Fitting a nanobody to a peptidase A2 domain-containing protein

A binder for this site on the peptidase A2 domain-containing protein of a Chloroflexota bacterium has to deal with mixed chemistry. Nonpolar valine, phenylalanine and isoleucine side chains lie among charged residues and exposed backbone. Covering the nonpolar groups releases water, which is favorable, but covering the polar ones costs energy unless they receive new partners.

The target sequence is: MKTVATFEYLPRLDSDFGFSYETKITVTFVHKARRLETIAFLDSGADITVLPYRIGARLGLILSEGNKIEFATATGNRFVLSVHQIGLKIGESDFAIVRIGWAQTDEVEMLIGRLDVFNHFTFEFNHNKQEIRVKQ

The starting binder, a nanobody of 117 residues, is: QVQLVESGGGLVQPGGSLRLSCAASRSISSFLSVGWYRQAPGKERESVASHYRSLGSGYADSVKGRFTISRDNAKNTVYLQMNSLKPEDTAVYYCTTYDDDELEDSWGQGTQVTVSS

Here is the predicted structure of the unmutated complex.
Amino acid sequence: MKTVATFEYLPRLDSDFGFSYETKITVTFVHKARRLETIAFLDSGADITVLPYRIGARLGLILSEGNKIEFATATGNRFVLSVHQIGLKIGESDFAIVRIGWAQTDEVEMLIGRLDVFNHFTFEFNHNKQEIRVKQ
Amino acid sequence: QVQLVESGGGLVQPGGSLRLSCAASRSISSFLSVGWYRQAPGKERESVASHYRSLGSGYADSVKGRFTISRDNAKNTVYLQMNSLKPEDTAVYYCTTYDDDELEDSWGQGTQVTVSS
Repeated sequence: MKTVATFEYLPRLDSDFGFSYETKITVTFVHKARRLETIAFLDSGADITVLPYRIGARLGLILSEGNKIEFATATGNRFVLSVHQIGLKIGESDFAIVRIGWAQTDEVEMLIGRLDVFNHFTFEFNHNKQEIRVKQ
Repeated sequence: QVQLVESGGGLVQPGGSLRLSCAASRSISSFLSVGWYRQAPGKERESVASHYRSLGSGYADSVKGRFTISRDNAKNTVYLQMNSLKPEDTAVYYCTTYDDDELEDSWGQGTQVTVSS
């Protein structure tokens, strides 16, 4: 496997623990002629990648082309997700066709989840170096 | 206006191979992307392979390592090589193109692939 990207942990001071780290990565989403490079949480605890409403809109997703599902967060918030397939590229990777859930609200975090992603990419979390390496 | 005609489908045993062809009525070498979708009975249509002019080829998880998209610009033809076929690959396969100058999808009529013993 080849390293296709390396990201540094981002420090955050906002919790009862005082100091913590965010594991965010830069990704490129592709749909037809639209490409969007953006930052998302890398979340191995999430089943599916979730896009806020504004992000799917910028990619030109069309709601009627998606499969609707209901999704509940750990905090009990409920959303309708419209499931679509888009291209996903991380750094110098080949792109993958991945299923994502397009939320009909911007009150969600943009998350990269396991479905279709973790079979295309290997993520190495190195806490001593405070970095994430992405391999393909 | 581009017309796409798929061929090469048929009945094949599990573990077998097929090569699908998609003949275009005119040059598609400048199009942003070409691709293959499939739809099994009672299921949603799903993208299985795409090739983007500037990004190369990408595959759905379910076919990665087994299917390969390619094209022959001289023949205006797109191919899908399908190896190690499984019963769950049974579907109608559609060729697609996206012309970024016209902002337009084109779709073929489909070719049936059946994987069964």

All structures and changes in binding described here are computational predictions, and none has been observed by experiment. Residues are numbered sequentially along each chain, without an antibody numbering scheme.

The starting model uses all three binding loops, CDR1 to CDR3. The binder's CDR2 lies against target Val30, Arg35, Phe95 and Ile97, while CDR1 and CDR3 meet the target loop carrying Lys32 and Ala33. The framework reaches target Asn67, Gln85, Asp116, Asn119 and His120. Each design is made from, and compared with, the best so far, called the baseline.

With Asp100→Gly in CDR3, the binder is predicted to hold the target far more loosely. Asp100 only grazes target Ala33, yet with glycine there is no reliable binding arrangement. So slight a contact does not explain the loss, though the flexibility of glycine may unsettle the loop. The change is dropped.

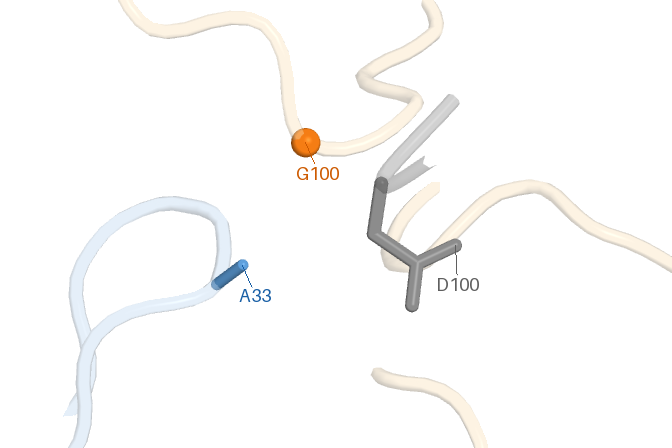
Asp100→Gly is shown near target Ala33, with the old side chain in gray, the new in orange and target residues in blue. Only one of the repeated predictions is pictured each time, with dashes for its possible hydrogen bonds; the text follows the consensus of the predictions, so the two can differ.

In simulations of the complex, the Tyr98→Val design binds far less favorably than the baseline. In CDR3, Tyr98 rests against target Lys32, and the valine design cannot be placed with confidence. An aromatic ring offers a broad face to the hydrocarbon stem of a lysine, which the short, branched valine probably cannot match.

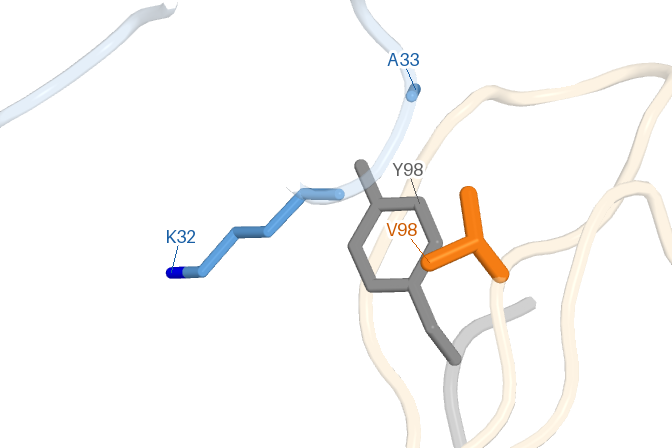
Tyr98→Val is shown with target Lys32 and Ala33.

Asp105→Gln is worth a look, because it greatly impairs predicted binding. This CDR3 aspartate forms a salt bridge with the same target Lys32. Glutamine can still make hydrogen bonds but has no charge, and the design finds no convincing position on the target. The charge pair therefore seems important, and aspartate stays.

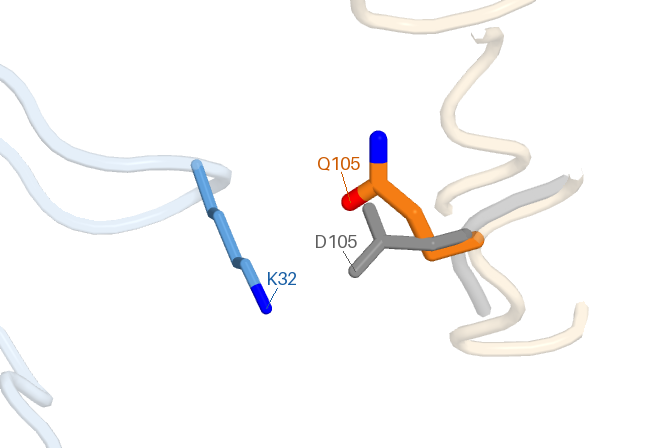
Asp105→Gln is overlaid on the earlier design's pose beside target Lys32.

Once Tyr52→Gly is introduced, binding is expected to fall far below the baseline. Tyr52, in CDR2, lies against target Val30 and Phe95 and hydrogen-bonds to the backbone of target Lys32. Tyrosine suits this boundary because it combines a nonpolar ring with a polar tip. Glycine offers neither, which may be why the modelled complex becomes uncertain.

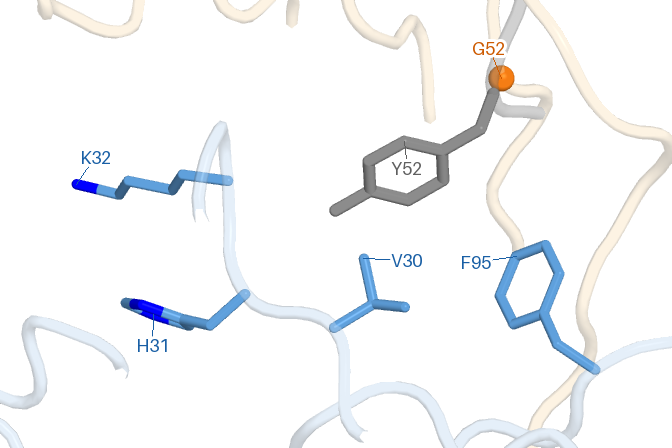
Tyr52→Gly is overlaid on the earlier design's pose with target Val30, His31, Lys32 and Phe95.

With Asp100→Met, the binder is predicted to attach much more loosely. The light touch of this CDR3 position on target Ala33 gives way to packing against target Arg114 and Phe118, but the whole binder now sits differently. New contacts in another orientation cannot be treated as additions to the old interface. Since glycine also fares badly, aspartate may contribute through its charge or its influence on loop shape.

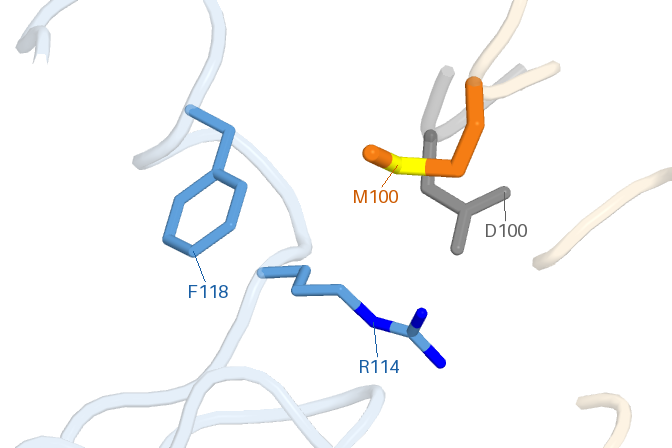
Asp100→Met is shown with target Arg114 and Phe118, the old binder overlaid on the new pose.

In simulations, the Ser57→Ile design binds far less favorably than the baseline. The CDR2 serine brushes target Asp94 and Phe95, whereas the isoleucine, in a repositioned binder, brushes target Lys68 and Ile69. A branched nonpolar group may fit poorly in the original arrangement, even with a phenylalanine nearby. The starting sequence remains the baseline.

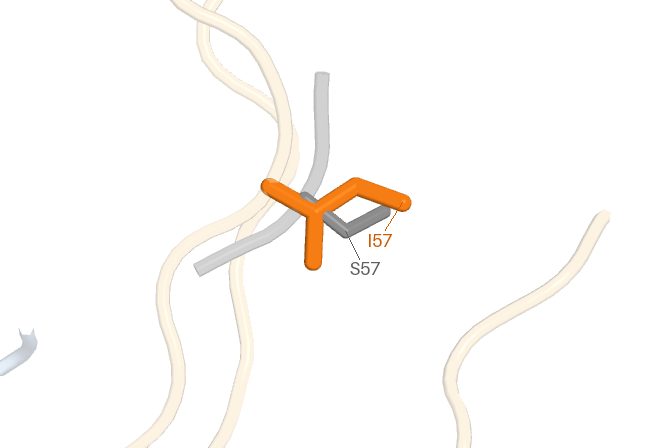
Ser57→Ile is shown with the old binder overlaid on the new pose and no target residue near enough to draw.

Ser33→Gln deserves attention, because it improves predicted binding. Neither residue at this CDR1 position keeps a steady contact with the target, so the contacts do not explain the gain. The longer side chain might help support neighboring loops. Gln33 is carried forward in the new baseline.

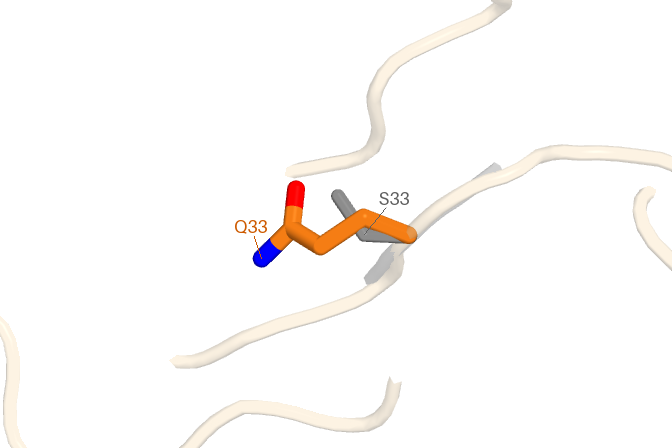
Ser33→Gln is shown with no target residue near enough to draw.

Once Gly56→Phe is added, binding is expected to decrease sharply relative to this baseline. Gly56, in CDR2, sits just within reach of target Phe95. Pairing aromatic rings can be favorable, but here no dependable complex emerges. The ring may lack room, or the loop may need backbone angles that only glycine adopts easily.

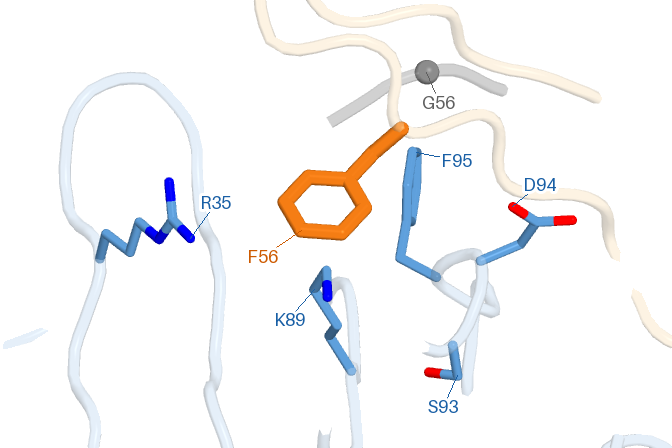
Gly56→Phe is overlaid on the earlier design's pose with target Arg35, Lys89, Ser93, Asp94 and Phe95.

With Phe31→Ile in CDR1, the binder is predicted to hold the target more tightly. The position has no persistent target contact before or after, so the effect is presumably indirect. A smaller side chain that is still nonpolar may help seat the adjacent binder Leu32, which meets target Ala33. The baseline now carries both Ile31 and Gln33.

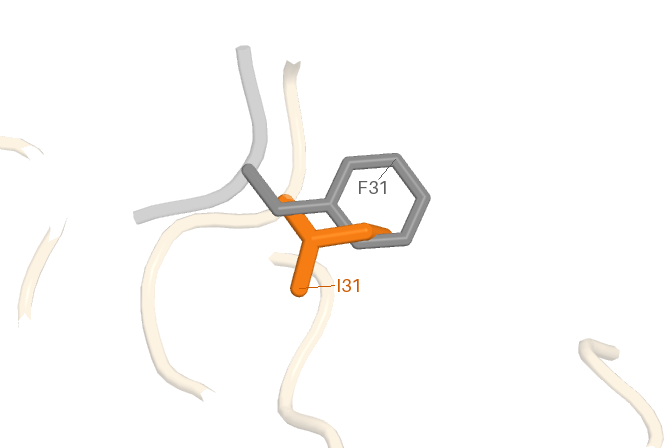
Phe31→Ile is shown with no target residue close enough to appear.

In simulations, the Gly56→Trp design binds far less favorably than the baseline. The glancing contact of glycine with target Phe95 is replaced by an uncertain placement of the whole binder. Tryptophan is larger still than phenylalanine, so either crowding or backbone strain in CDR2 could be responsible.

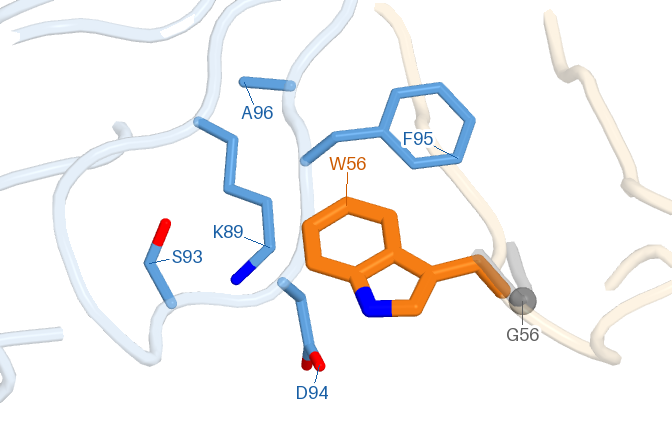
Gly56→Trp is overlaid on the earlier design's pose with target Lys89, Ser93, Asp94, Phe95 and Ala96.

Tyr52→Gln merits a look, because it severely weakens computed binding and leaves no well-defined complex. Glutamine could in principle replace the tyrosine's hydrogen bond to the backbone of target Lys32, but it has no ring to lay against target Val30 and Phe95. Together with the glycine result, this suggests that the aromatic surface matters and that a polar group alone is insufficient.

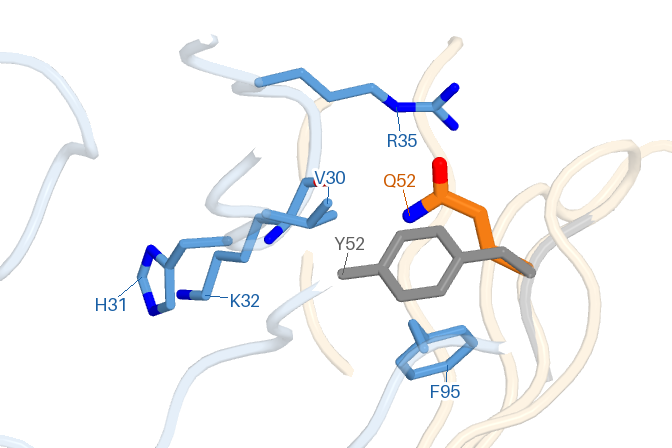
Tyr52→Gln is overlaid on the earlier design's pose with target Val30, His31, Lys32, Arg35 and Phe95.

Once Ser50→Ala is made in CDR2, binding is expected to decrease relative to the baseline. Both serine and alanine sit against target Phe95, so that contact does not account for the difference. The serine hydroxyl may help organize the binder locally, and it is retained.

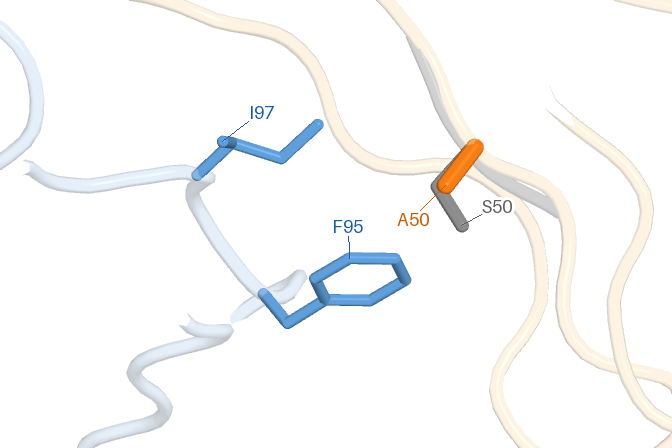
Ser50→Ala is shown with target Phe95 and Ile97.

With Asp100→Gly, now made alongside Ile31 and Gln33, the binder is again predicted to hold the target far more loosely. As before, aspartate only skims target Ala33, and the glycine design has no trustworthy placement. The CDR1 changes apparently cannot make up for whatever aspartate provides in CDR3.

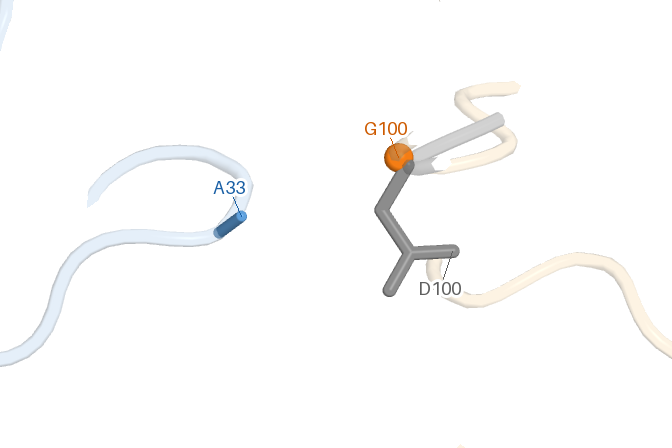
Asp100→Gly is overlaid on the earlier design's pose near target Ala33.

In simulations, the Asp105→Ser design binds far less favorably than the baseline. The salt bridge to target Lys32 dwindles to a marginal contact. Serine is shorter than aspartate and glutamine is longer, but both are neutral, so the missing negative charge is the simplest explanation for both results.

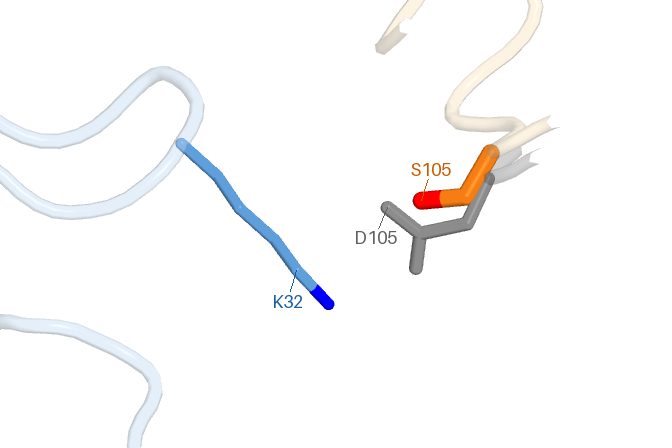
Asp105→Ser is shown with target Lys32.

Gly56→Ser is worth examining, because it greatly impairs predicted binding. Even this small side chain, where glycine just reaches target Phe95, leaves the binder without a credible position. Aromatic bulk alone therefore cannot explain the losses at position 56. More likely there is almost no spare room, or the turn depends on the backbone freedom of glycine.

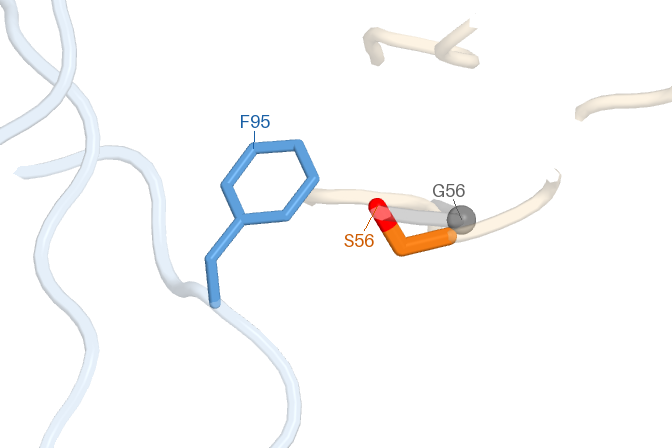
Gly56→Ser is overlaid on the earlier design's pose beside target Phe95.

Once Leu32→Pro is introduced in CDR1, binding is expected to fall below the baseline. Proline meets target Ala33 as leucine does, but contacts shift elsewhere. Binder Gln33 now lies against target Lys32 and hydrogen-bonds to its backbone, and binder Ser47 gains packing against target Gln85. Meanwhile, binder Glu44 loses its packing against target Asn67, binder Ser50 loses its packing against target Phe95, and binder Tyr52 gives up its hydrogen bond to the target Lys32 backbone. The rigid proline ring probably reshapes the loop, and the new contacts seem not to repay the lost ones. Leucine stays.

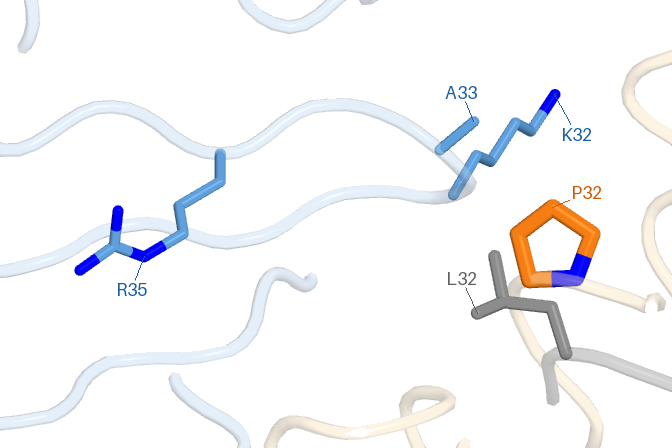
Leu32→Pro is shown with target Lys32, Ala33 and Arg35.

With Gly58→Asn in CDR2, the binder is predicted to attach far more loosely. Gly58 lightly touches target Phe95 and Ile97, while the asparagine design has no reliable arrangement. The next binder residue, Tyr59, pairs its backbone with that of target Ile97, and an added side chain may obstruct this close approach. The change is dropped.

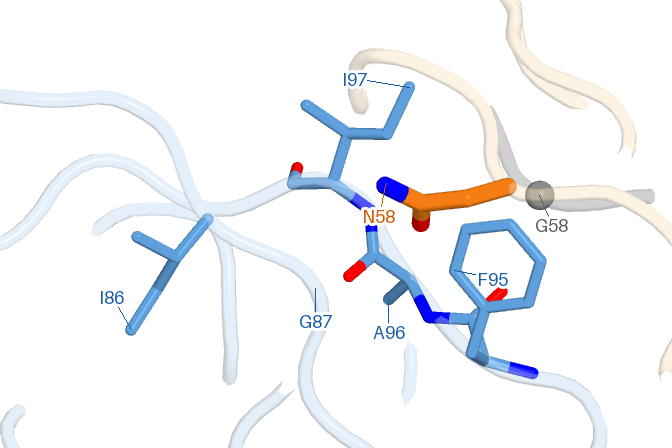
Gly58→Asn is overlaid on the earlier design's pose with target Ile86, Gly87, Phe95, Ala96 and Ile97.

The best design overall is Phe31→Ile/Ser33→Gln, with the sequence: QVQLVESGGGLVQPGGSLRLSCAASRSISSILQVGWYRQAPGKERESVASHYRSLGSGYADSVKGRFTISRDNAKNTVYLQMNSLKPEDTAVYYCTTYDDDELEDSWGQGTQVTVSS

It is predicted to bind far better than the start, and its interface is modelled with confidence. Although neither changed residue steadily touches the target, the final model shows binder Ser50 against target Phe95, binder Ser54 hydrogen-bonded to target Arg35, and binder Tyr98 reaching target Ala33 as well as Lys32. Binder Ser47 no longer packs against target Ile97. These differences suggest a small adjustment in fit, but cannot be assigned to either change alone.

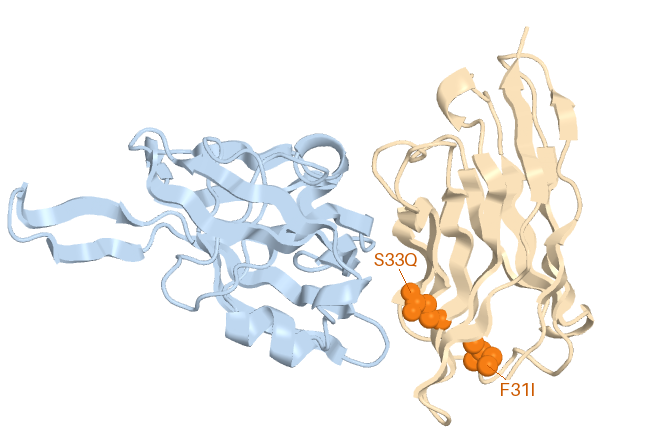
The final complex is shown with the target in pale blue, the binder in pale orange and the changed side chains, Ile31 and Gln33, as orange spheres.

For this target, the predictions favor a binder with an aromatic ring and polar tip at position 52, covering target Val30 and Phe95 while bonding to the Lys32 backbone. They favor meeting target Lys32 itself with a negative charge at position 105 and a broad ring at position 98. Nonpolar Leu55, the backbone of Tyr59, and framework residues Glu44, Ser47, Asp61 and Lys64 also form part of the binder's modelled interface, although no change tests them.

Around these contacts, the predictions favor isoleucine at binder position 31, leucine at 32, glutamine at 33, serine at 50 and aspartate at 100, with the Gly56, Ser57 and Gly58 stretch kept small. They argue against adding bulk to that stretch, removing the ring at 52 or 98, neutralizing 100 or 105, or placing proline at 32. A position that hardly touches this target should not be assumed free to vary, since changes at such positions move predicted binding in both directions.